# Side-chain changes in a minibinder for IMP dehydrogenase

The target is inosine 5'-monophosphate dehydrogenase from Bacteroidota.

Target sequence: MRKRELVNTIMTKNMHVVQLEDKLTDVRDLIRKHGFRHVPVVYGKQLVGIISKTDLNRLTFSSLFAGQDEADEAVFDMLTISQVMSHKPRVVKSNETIRDVAEILSNEEFHALPVVDEKDESKLVGIVTTTDVIRYMLDQY

Starting binder sequence: SNMPRKLRMANKLERRVQRYGRGQGNSEEEIQELRDKFAIFREYIRQEEEIAREVRRERGLDN

Every structure and binding outcome described here is computed, not measured.

## Step 1: F41M and Y44S

On the binder's second helix, F41 rests on target V75, M78 and L79, while Y44 touches target L59, L79, Q83 and V84 and makes a backbone hydrogen bond to Q83. What happens with methionine at 41 and serine at 44?

Prediction: Predicted binding is much weaker, so the starting design remains the incumbent, the best so far. No reliable pose emerges. Removing both rings probably uncovers a hydrophobic patch, though this step cannot separate the two changes.

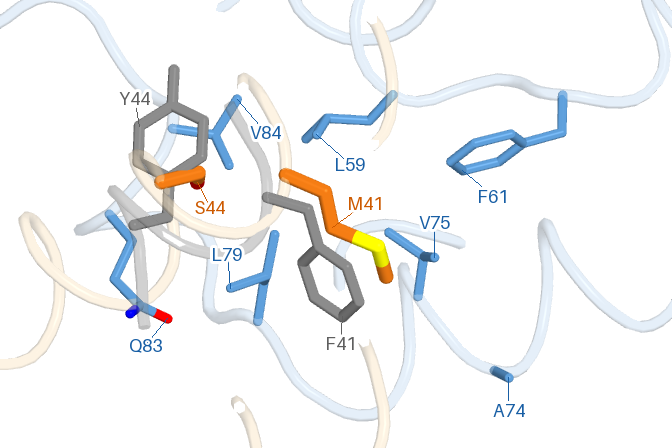
F41M and Y44S laid onto the earlier pose, with old side chains gray, new ones orange and target residues, including L59, V75, L79 and Q83, blue. The close-ups each come from a single predicted structure, whose polar contacts are dashed; the discussion ignores those that don't recur across predictions.

## Step 2: V55L

Binder V55, late in the second helix, only grazes target L20, S82 and H87. Does the longer leucine make a difference?

Prediction: Predicted binding is essentially unchanged, and V55 stays. Leucine reaches target L20, M85 and H87, but this extra packing brings no evident advantage.

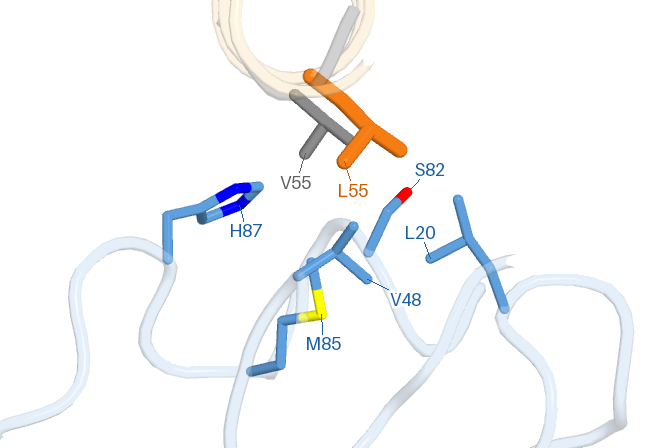
V55L beside target L20, S82, M85 and H87.

## Step 3: V17R

In the binder's first helix, V17 lies against target F65 and Q68. How does arginine fare here?

Prediction: The change is disfavored by the calculation and is dropped. The binder cannot be placed with confidence. A long, charged side chain may be a poor partner for the target's F65 ring.

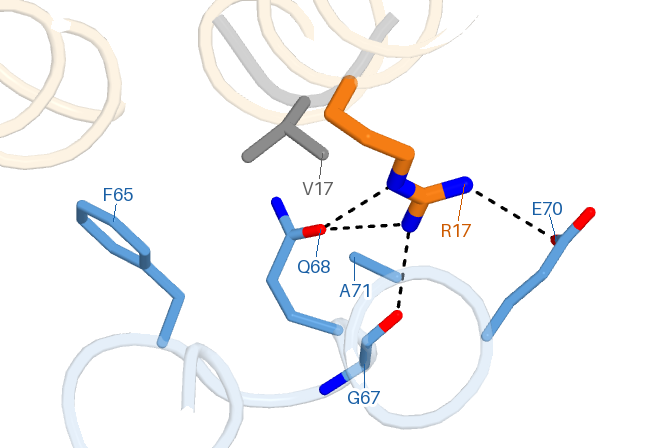
V17R near target F65, Q68, E70 and A71.

## Step 4: E33D

Binder E33, in the second helix, touches target L64. What follows from shortening it to aspartate, which keeps the charge?

Prediction: Predicted binding is weaker, so E33 stays. Aspartate still touches target L64, leaving the result unexplained by contacts. Its lower preference for helices is one possible cause.

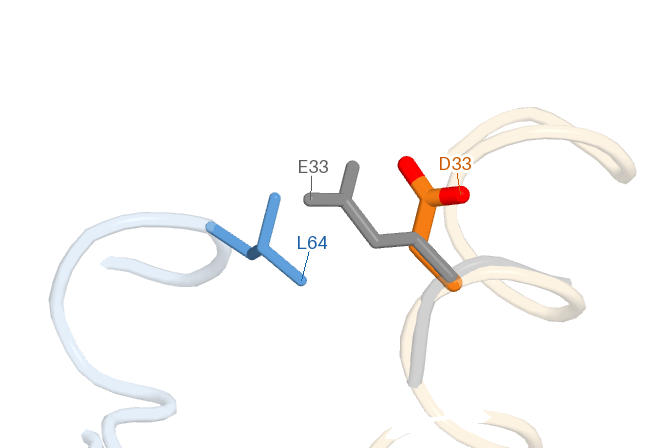
E33D next to target L64.

## Step 5: L34V

Binder L34 sits in the second helix against target F61 and F65. How does the smaller valine suit these two rings?

Prediction: Predicted binding is stronger, and L34V joins the incumbent. Valine keeps only the F65 contact. Elsewhere, binder V17 trades target Q68 for F61, binder Y20 gains target F65, and binder I40 gains target L59. Less bulk at 34 may let both helices settle around the target's loop.

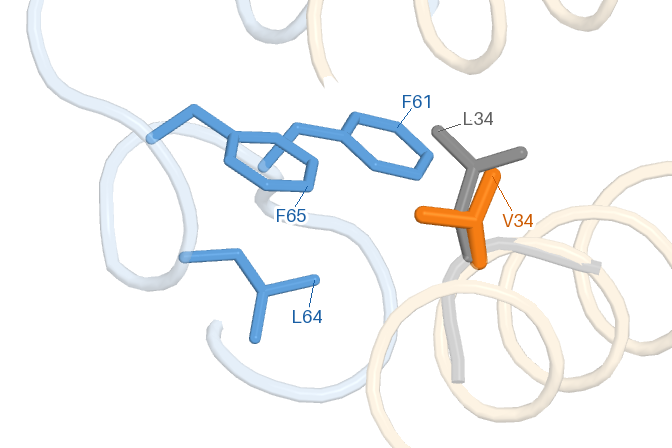
L34V with target F61, L64 and F65.

## Step 6: E33Y and F38D

Along the second helix, binder E33 meets target L64 and binder F38 meets target F61. What if 33 becomes tyrosine and 38 becomes aspartate?

Prediction: The calculation strongly disfavors the pair, and neither is kept. There is no trustworthy pose to inspect. A charge beside target F61 is a plausible cause, but the tyrosine could also contribute.

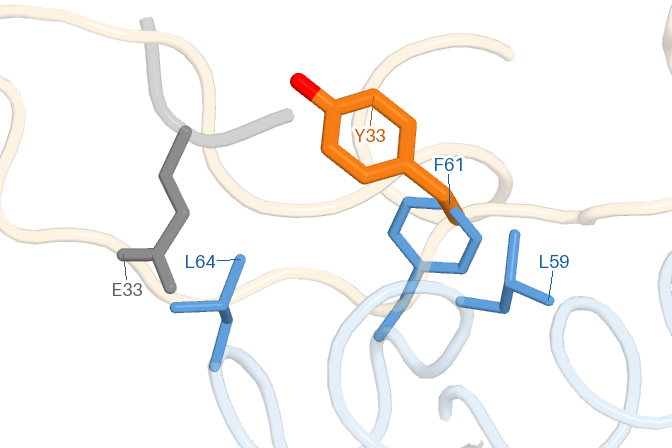
E33Y laid onto the earlier pose, with target L59, F61 and L64.

## Step 7: F38W

Binder F38 lies against the ring of target F61. What does a larger aromatic residue, tryptophan, do there?

Prediction: Predicted binding is far weaker, and F38 remains. The binder's placement again becomes uncertain. Together with step 6, this suggests a site that needs a hydrophobic group of about phenylalanine's size.

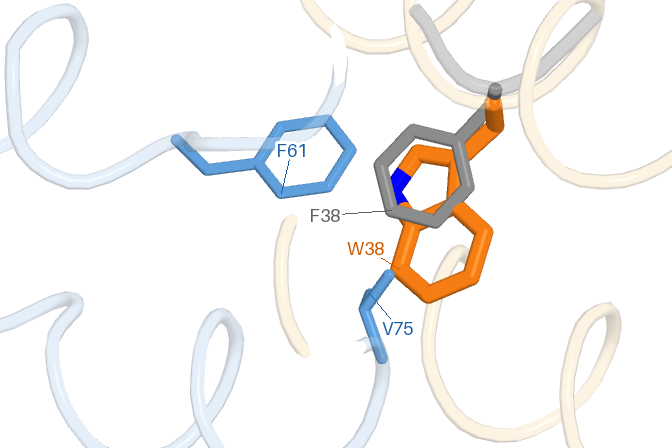
F38W beside target F61 and V75.

## Step 8: E30F

Early in the second helix, binder E30 contacts target F65. How does phenylalanine compare?

Prediction: The incumbent holds, as predicted binding is weaker. The new ring touches target L64 and F65, and binder V34 picks up target F61. These added contacts do not account for the loss; glutamate may simply suit the start of a helix better.

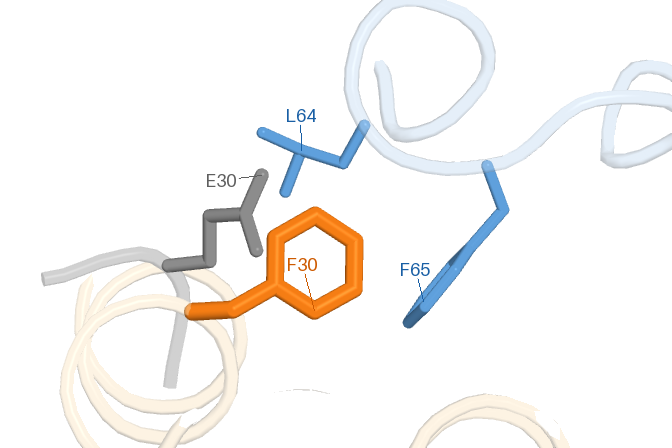
E30F with target L64 and F65.

## Step 9: F41A

Binder F41 covers target V75, M78 and L79. What is the effect of trimming it to alanine?

Prediction: The calculation has no clear preference, so F41 stays. Alanine only brushes target L59, V75 and L79. Binder A10, V34 and F38 gain target M78, F61 and V75 respectively, while binder V17 loses F61. Neighbors seem to compensate for the missing ring, which hints that Y44S matters in step 1.

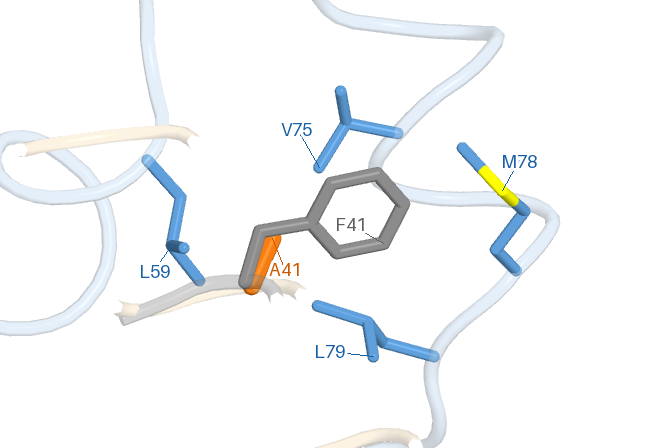
F41A among target L59, V75, M78 and L79.

## Step 10: Y44L

Midway along the second helix, binder Y44 touches target L59, L79, Q83 and V84, with a backbone hydrogen bond to Q83. How does leucine fare in its place?

Prediction: Y44L is favored by the calculation and is carried forward with L34V. Leucine keeps the packing against L59 and L79 and the hydrogen bond, and binder I51 gains target S82. A compact hydrophobic side chain may fit between the target's leucines more comfortably than tyrosine.

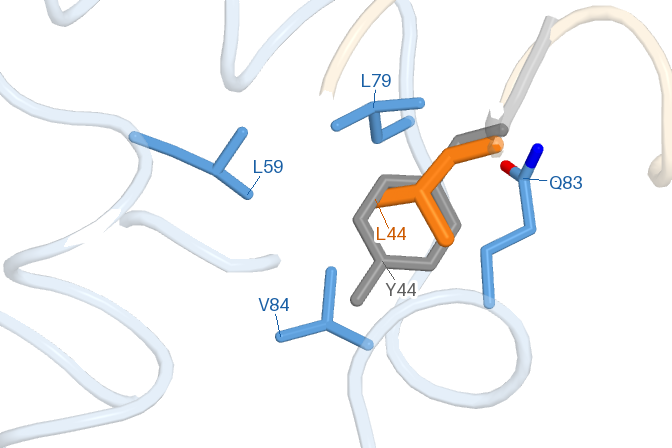
Y44L with target L59, L79, Q83 and V84.

## Step 11: V55Y

Binder V55 makes only glancing contact with target L20, S82 and H87. What happens with tyrosine?

Prediction: Predicted binding is weaker, and valine is retained. Tyrosine finds no consistent partner, and binder I51 loses target S82 and Q83. Since leucine is tolerated at 55, the bulkier ring may push this end of the helix away.

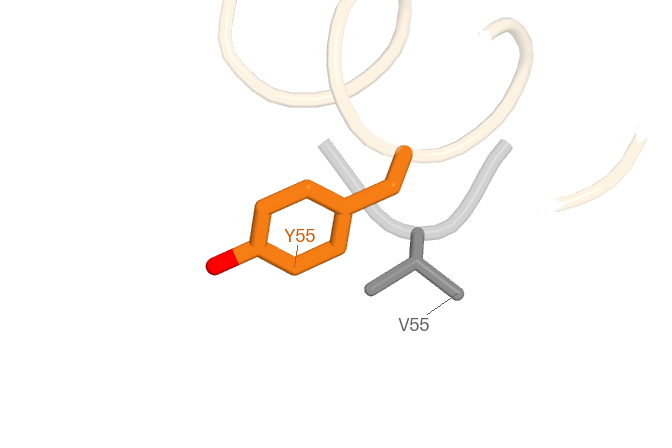
V55Y, with the old binder laid onto the new pose and no target residue near enough to draw.

## Step 12: I51M

In the second helix, binder I51 leans on target S82 and Q83. Does the more flexible methionine alter the outcome?

Prediction: The calculation disfavors it, leaving I51 in place. Methionine makes no lasting contact with the target. Isoleucine's short, branched shape may hold against this surface more readily.

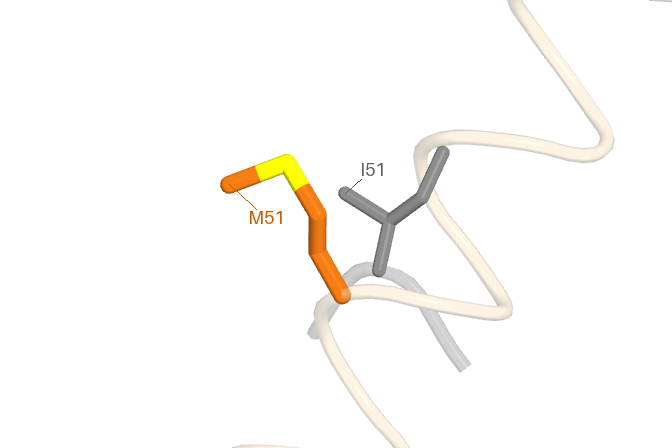
I51M, with the old binder laid onto the new pose and no target residue within drawing range.

## Step 13: L44I

Binder L44 contacts target L59 and L79 and hydrogen-bonds through its backbone to Q83. What does its isomer, isoleucine, do?

Prediction: Predicted binding is much weaker, so the incumbent keeps leucine. Isoleucine touches target L59, L79 and Q83, but the hydrogen bond is gone. Branching closer to the backbone may disturb the geometry that bond requires.

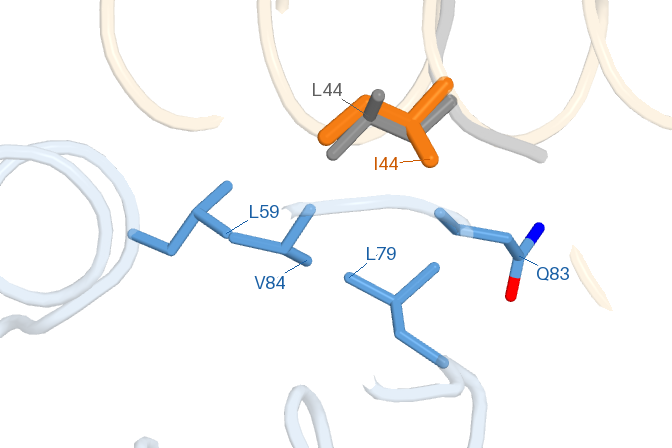
L44I with target L59, L79, Q83 and V84.

## Step 14: I51H

The target neighbors of binder I51, S82 and Q83, are both polar. How does histidine suit them?

Prediction: I51H is disfavored by the calculation and is set aside. Like methionine, histidine has no stable target contact. The fit here appears to depend more on shape than on matching polarity.

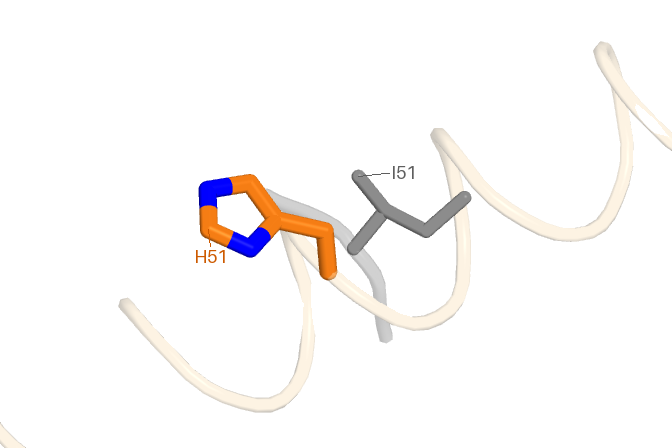
I51H, with the old binder laid onto the new pose and no target residue close enough to show.

## Step 15: N26F

Binder N26, in the loop between the helices, touches target F65. What comes of placing phenylalanine there?

Prediction: Predicted binding is far weaker, and N26 stays. The ring reaches target L64 and F65, but binder E30 and V34 both lose F65. It may compete with the second helix for that residue, or strain the binder's turn.

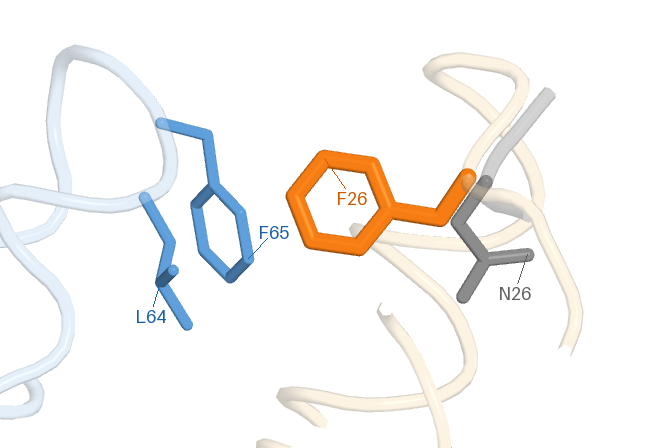
N26F beside target L64 and F65.

## Step 16: F41I and R59L

Binder F41 rests on target V75, M78 and L79. Binder R59, at the end of the same helix, touches and hydrogen-bonds to target Y43 in the incumbent. What happens with isoleucine at 41 and leucine at 59?

Prediction: Predicted binding is stronger, and both changes are kept. Binder I41 contacts target F61 and V75, binder L59 lies against target Y43 without the hydrogen bond, and binder V34 gains target F61. Hydrophobic fit may improve at either site, but neither change is tested alone.

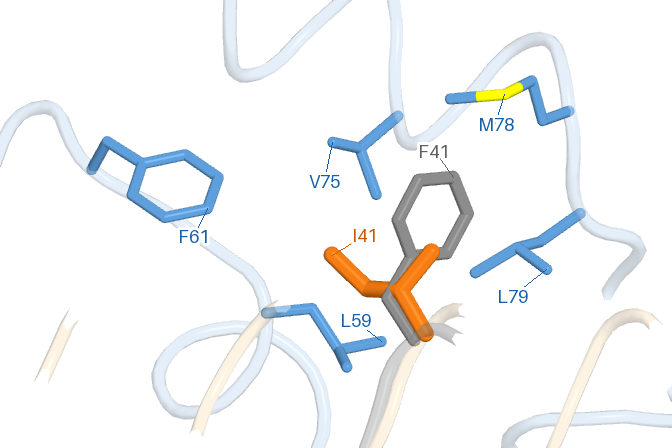
F41I among target L59, F61, V75, M78 and L79.

## The resulting design

The best design carries L34V, F41I, Y44L and R59L. Its predicted binding is much stronger than the starting design's, and its interface is modelled with confidence.

Final binder sequence: SNMPRKLRMANKLERRVQRYGRGQGNSEEEIQEVRDKFAIIRELIRQEEEIAREVRRELGLDN

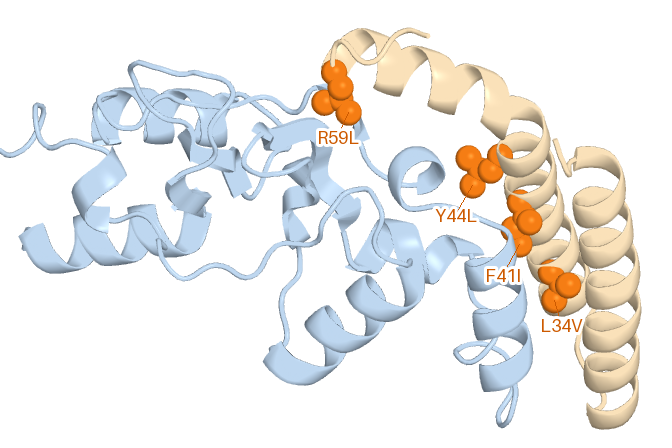
The whole final complex, with the target pale blue, the binder pale orange and side chains that differ from the start as orange spheres.

## What this target wants from a binder

Around the target loop bearing F61, L64 and F65, the predictions favor closely sized hydrophobic side chains: valine at binder positions 17 and 34, and phenylalanine at 38. They also favor keeping binder N26, E30 and E33 alongside. Binder K37 hydrogen-bonds to the target backbone at N57, R58 and T60, and binder K6 does so at M78, though neither lysine is varied.

Against target L59 and L79, the calculation prefers leucine at binder position 44, with its backbone hydrogen bond to target Q83 intact. Isoleucine is preferred at binder position 51. Position 41 is more forgiving: alanine is tolerated, and isoleucine is favored when paired with leucine at 59. Position 55 accepts valine or leucine.

The predictions argue against arginine at binder position 17, aspartate at 33, tryptophan at 38, isoleucine at 44, methionine or histidine at 51, and the aromatic rings tried at 26, 30 and 55. Overall they favor compact side chains that let their neighbors stay in contact with the target.